Side-chain changes in a minibinder against a Bacillota 8-oxo-dGTP diphosphatase

The binder covers a mixed surface on its target, an 8-oxo-dGTP diphosphatase from Bacillota. Helices near the target's C-terminus offer proline and valine side chains among charged and amide groups, while neighbouring strands and loops add leucine, histidine, tyrosine and more polar residues. All structures and effects on binding described here are computed, so they are plausible estimates and not measurements.

Target sequence: MIQVAAAIIENVQGKILIARRKEGKSQGGLWEFPGGKIEADETAEECLRRELREEMNIEIDPYEFFGENEHFYGDVHISLIAYKAKFLGGEMKLVDHDDYEWVSLNQLNEFVFAPADVKFVEILLLLMR

Starting binder, 63 residues: QIETEEEYMARLREKYGEDLTPEVAKAFLAGYEGYKGSPSLKEFEEIMHELIMALKARKAAAQ

Backbone model:
């Protein structure tokens, strides 16, 4: 099973960070909650701290498990593990993304997300009601 | 048994018409590539449907 972590990052204004993958990359042009593949000997939280430093040059505090989206991709078992996180600071520098936005929850369905992330978007929108 | 990519996209174009924007179509294609031949494709389509309909309803209400 391949485990991937994603961070639902909230700033002090209560807005959520979303990022768009570069065109020419896998699923280019689609939005996602930032994260990456969990490496051996690290937790989901450690993975998210590392990935957000590497990919976006920011510090986050992953503080609460949000949910998991398990799928089979052909014969490969994939799990996307989402954590709620606080934005702690840093100067945004994008590596594999070409755009980012801080958005309110009610704006999430104005963006088209990668297939693995859509479940979390739906859950977040339902919690708002 | 398993829809081809062409059959899959034709079905979605018929179902969504103008709501199948280029961005939405790209997301459906990514889902097809990842989930074809798996029950996960149907679940993905159902979630996408709910998101598309909720956005459409919100835009209609804001008009």

At the start, the binder's helix 2 lies against target Leu30, His71, Tyr73 and Pro115. Its helix 3 covers target Val118 and Glu122 and reaches Asn106, Asn109 and Glu110. Each variant is made from the running best, initially this starting design, and compared with it.

1. With arginine in place of Glu23 and glycine in place of Ala54, the binder is predicted to perform far worse than the running best. Binder Glu23 rests against target Val112, and Ala54 grazes target Asn109 and Arg129. The variant cannot be placed reliably on the target. The charge reversal or glycine's tendency to loosen a helix could be responsible, and both changes are dropped.

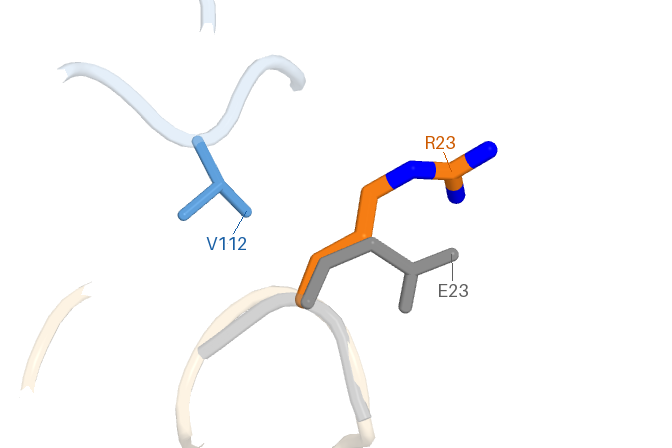
Arginine in place of Glu23 near target Val112, overlaid on the earlier pose, with the old side chain gray, the new one orange and the target blue. Throughout, dashed lines are the polar contacts of just the one model drawn; the text follows the consensus of the predictions, so the two can differ.

2. For isoleucine in place of both Glu33 and Gly34, the model expects binding to rise. On helix 2, position 33 goes from no steady contact to a light touch on target Tyr73. Gly34 only skims the target, whereas Ile34 packs against its His71, Tyr73 and Pro115. Added nonpolar contact is a plausible reason, though neither change is tested alone. Both enter the running best.

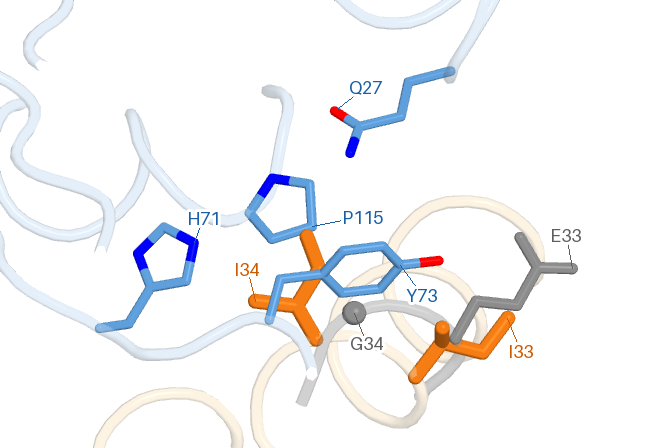
Isoleucine in place of Glu33 and Gly34, with target Gln27, His71, Tyr73 and Pro115.

3. On helix 2, isoleucine in place of Lys26 is predicted to weaken binding greatly. The lysine forms a salt bridge with target Glu23, hydrogen-bonds to the backbone of target Gly28 and lies on target Leu30. With isoleucine, no dependable binding arrangement emerges. A stiff, branched side chain may fit poorly where a flexible one lies comfortably, and Lys26 stays.

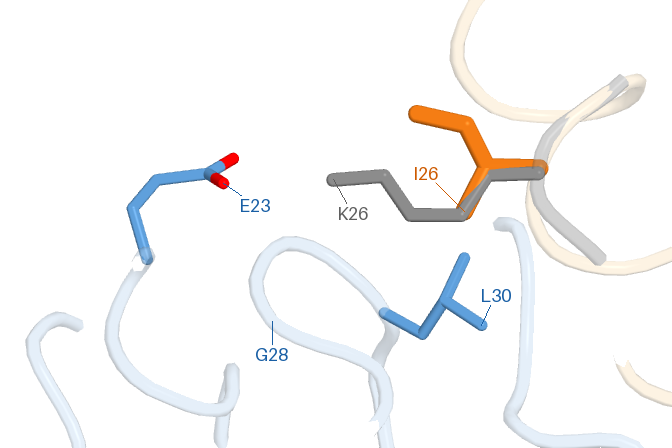
Isoleucine in place of Lys26, overlaid on the earlier pose, with target Glu23, Gly28 and Leu30.

4. The form with asparagine in place of Tyr35 and serine in place of Arg58 performs far worse than the running best in the prediction. Tyr35 packs against target His71, while Arg58 bonds to the backbone of target Asn106 and pairs with target Glu110. The variant's position is uncertain, perhaps because the shorter side chains cannot reach these partners. Neither is kept.

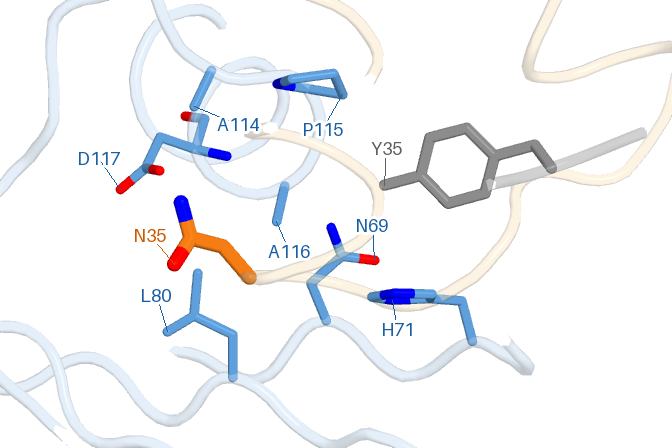
Asparagine in place of Tyr35, overlaid on the earlier pose, near target Asn69, His71 and Pro115.

5. For arginine in place of Glu50, the model expects binding to rise. Glu50, on helix 3, holds a negative charge close to target Glu122, and arginine forms a salt bridge with that same residue. Turning repulsion into attraction probably explains the gain. Arg50 is carried forward.

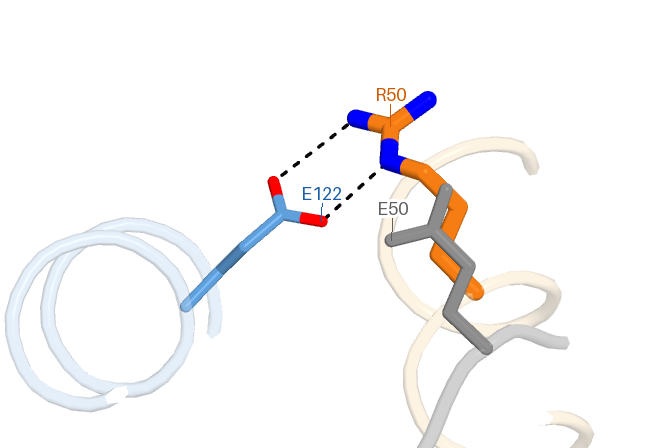
Arginine in place of Glu50, beside target Glu122.

6. Across the two helices, asparagine in place of Ile34 and serine in place of Phe44 sharply weaken predicted binding. Ile34 covers target Tyr73 and Pro115, and Phe44 covers target Pro115 and Val118. The model finds no convincing placement for the variant. Small polar groups are probably poor partners for this nonpolar patch, though the two effects cannot be separated. Both changes are discarded.

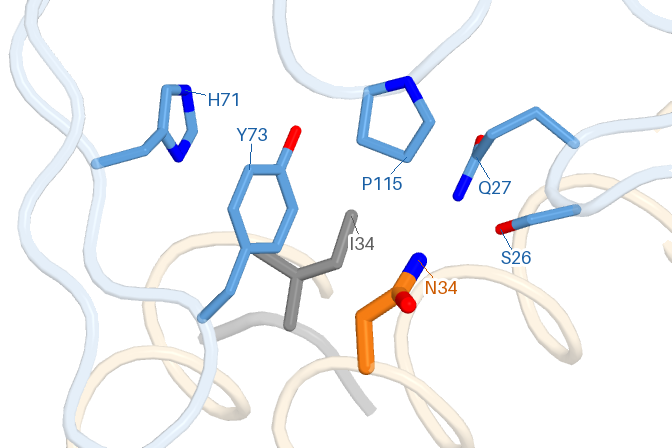
Asparagine in place of Ile34, near target His71, Tyr73 and Pro115.

7. With serine in place of Ala30 and tyrosine in place of Arg50, the binder is expected to fare far worse than the running best. Ala30 sits against target Gln27 and Pro115, Arg50 pairs with target Glu122, and the variant has no trustworthy pose. A hydroxyl in a close contact could be costly, as could the lost charge. The running best stands.

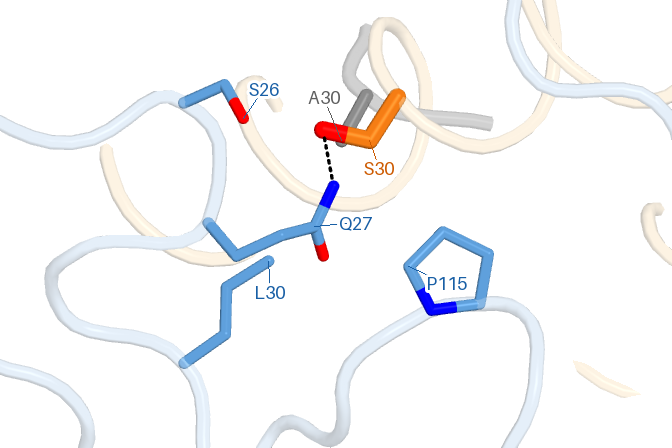
Serine in place of Ala30, with target Ser26, Gln27, Leu30 and Pro115.

8. For isoleucine in place of Ala27 and tyrosine in place of Leu55, the model expects binding to fall steeply. Ala27 lies against target Leu30, while Leu55 only brushes target Asn109. Both replacements are larger and may crowd the interface, but the modelled complex is too uncertain to show this. Neither is retained.

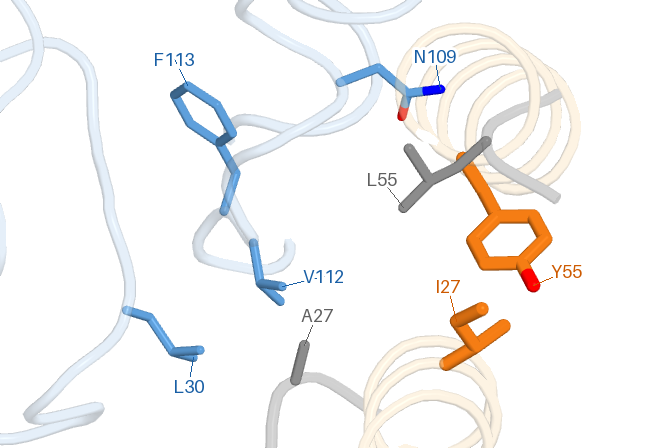
Isoleucine in place of Ala27 and tyrosine in place of Leu55, overlaid on the earlier pose, with target Leu30, Asn109, Val112 and Phe113.

9. On helix 2, arginine in place of Ile33 greatly weakens computed binding. The isoleucine has only a glancing contact with target Tyr73, and the arginine finds no steady partner. So small a difference in contacts does not explain so large a loss. Ile33 stays.

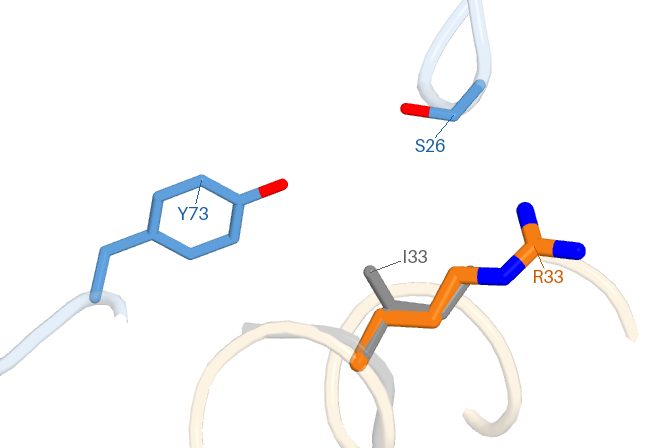
Arginine in place of Ile33, with target Ser26 and Tyr73.

10. The form with lysine in place of Leu55 is predicted to perform better than the running best. Leucine brushes target Asn109, and lysine lightly touches both Asn109 and Glu110. Elsewhere, binder Ala30 loses contact with target Gln27. A positive charge may suit this polar, acidic edge, although no salt bridge appears. Lys55 joins the running best.

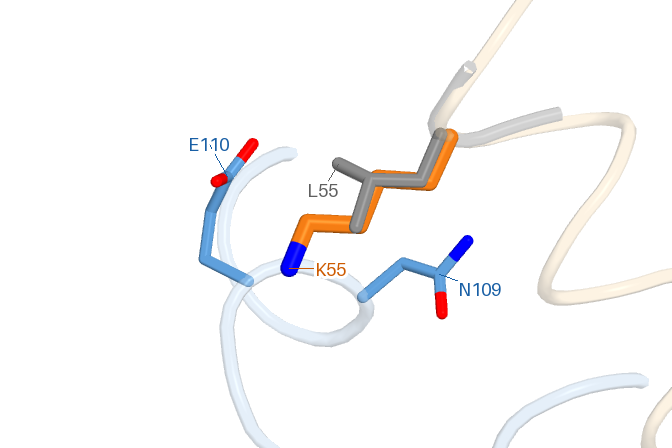
Lysine in place of Leu55, with target Asn109 and Glu110.

11. For leucine in place of Ala27, the model expects binding to fall a long way. Alanine's methyl group meets target Leu30, and with leucine the binder has no well-defined position. Together with variant 8, this single change suggests there is little room here. Ala27 remains.

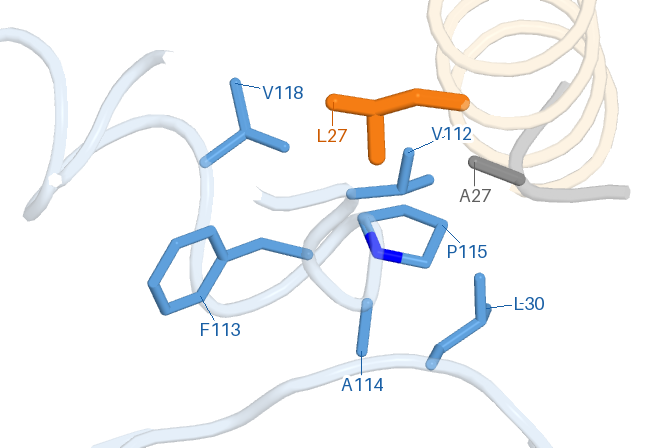
Leucine in place of Ala27, near target Leu30, Val112, Phe113 and Pro115.

12. On helix 2, alanine in place of Lys26 leaves predicted binding about as it is. The links to target Glu23 and Gly28 vanish and contact with target Leu30 fades, while binder Ala30 regains target Gln27. Lysine's polar contacts thus seem dispensable, which points to isoleucine's shape as the trouble in variant 3. The running best keeps Lys26.

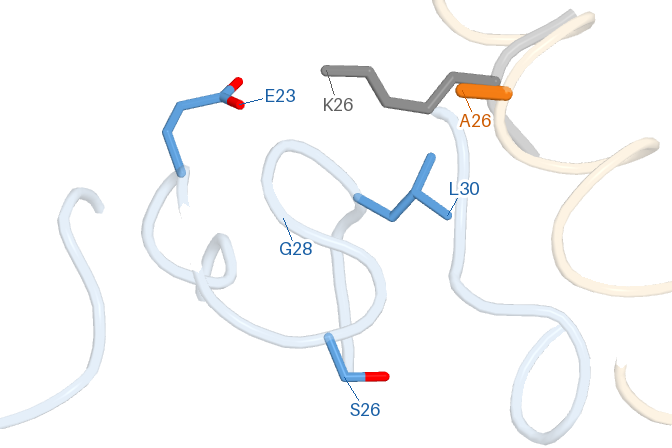
Alanine in place of Lys26, with target Glu23, Ser26, Gly28 and Leu30.

13. With glutamate in place of Ser40, the binder is modelled as on a par with the running best. The serine, on helix 3, skims target Glu70 and His71, and the longer glutamate settles against His71. The closer contact brings no evident benefit, so the change is not adopted.

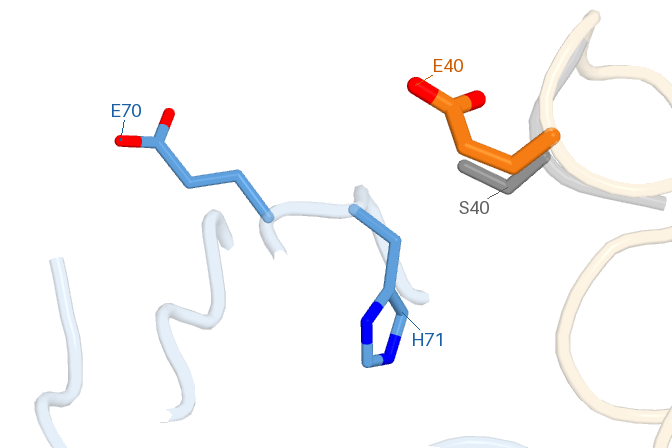
Glutamate in place of Ser40, with target Glu70 and His71.

14. For threonine in place of Tyr35, the model expects binding to drop sharply. The tyrosine lies against target His71 and Pro115, whereas threonine makes no lasting contact, presumably because it is too short. Binder Ala30 regains target Gln27, but the variant is set aside.

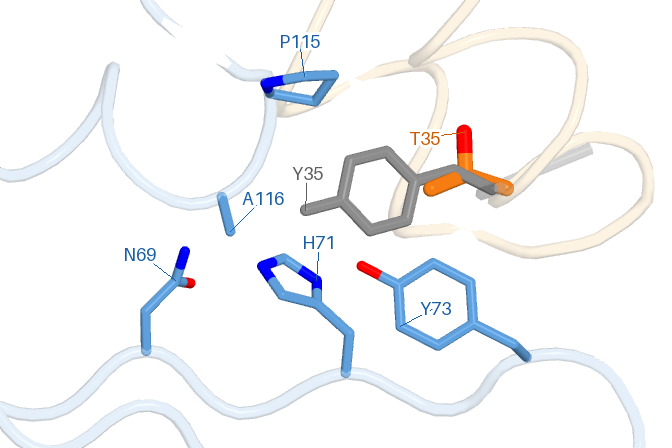
Threonine in place of Tyr35, near target His71, Tyr73 and Pro115.

15. In a binder loop, aspartate in place of Thr21 is predicted to weaken binding. Neither residue steadily touches the target, although binder Arg58 loses its salt bridge with target Glu110. The local contacts offer no explanation, and the effect may be indirect. Thr21 is kept.

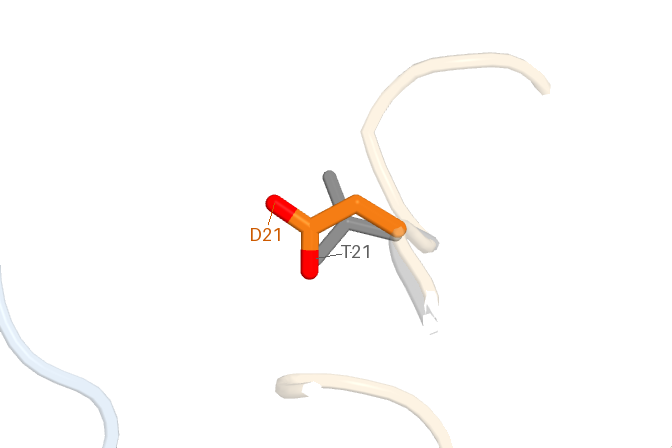
Aspartate in place of Thr21, with no target residue close enough to draw.

16. The form with valine in place of Tyr35 is computed to perform far worse than the running best. The ring that meets target His71 and Pro115 is gone, and the binder cannot be positioned with confidence. Nonpolar character alone seems insufficient without tyrosine's reach or flat face. Tyr35 stays.

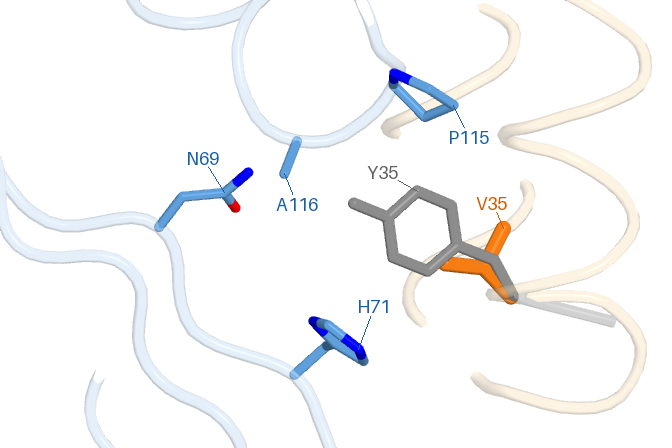
Valine in place of Tyr35, overlaid on the earlier pose, with target Asn69, His71, Pro115 and Ala116.

17. For valine in place of binder Glu23, the model expects binding to hold. Either side chain rests on target Val112, so this contact appears not to need a negative charge. Elsewhere, binder Ala30 regains target Gln27 and binder Arg58 loses its salt bridge with target Glu110. The running best is unchanged.

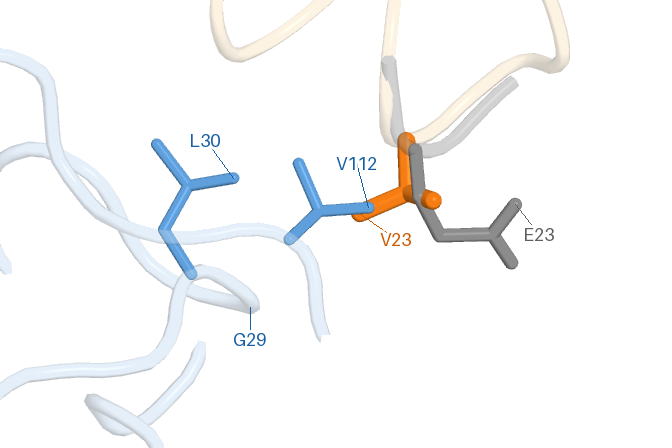
Valine in place of binder Glu23, with target Gly29, Leu30 and Val112.

The best design overall is variant 10, which carries Ile33, Ile34, Arg50 and Lys55. It is predicted to bind far better than the start, and its interface is modelled with confidence.

Final sequence: QIETEEEYMARLREKYGEDLTPEVAKAFLAGYIIYKGSPSLKEFEEIMHRLIMAKKARKAAAQ

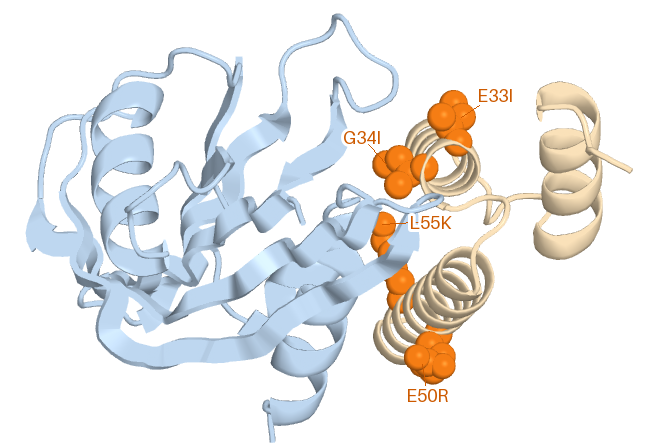
The final complex, with the target pale blue, the binder pale orange and the side chains that differ from the start as orange spheres.

Against this target, the predictions favor a binder that covers target His71, Pro115 and Val118 with sizeable nonpolar or aromatic side chains, here Ile34, Tyr35, Phe44, Ile47 and Leu51. The evidence is clearest for Tyr35, since Ile34 and Phe44 change only in pairs and Ile47 and Leu51 are never varied. Nearby, the predictions favor a small alanine at binder position 27, and possibly at 30, along with isoleucine over arginine at 33.

Along helix 3, they favor positive charges facing the target's acids: Arg50 opposite target Glu122, and Lys55 and Arg58 near target Glu110. There is some latitude at binder positions 23, 26 and 40, which accept valine, alanine and glutamate respectively. The changes to avoid, by these predictions, are extra bulk at 27, isoleucine at 26, a short side chain at 35, aspartate at 21, glutamate at 50 and small polar groups over the nonpolar centre of the site.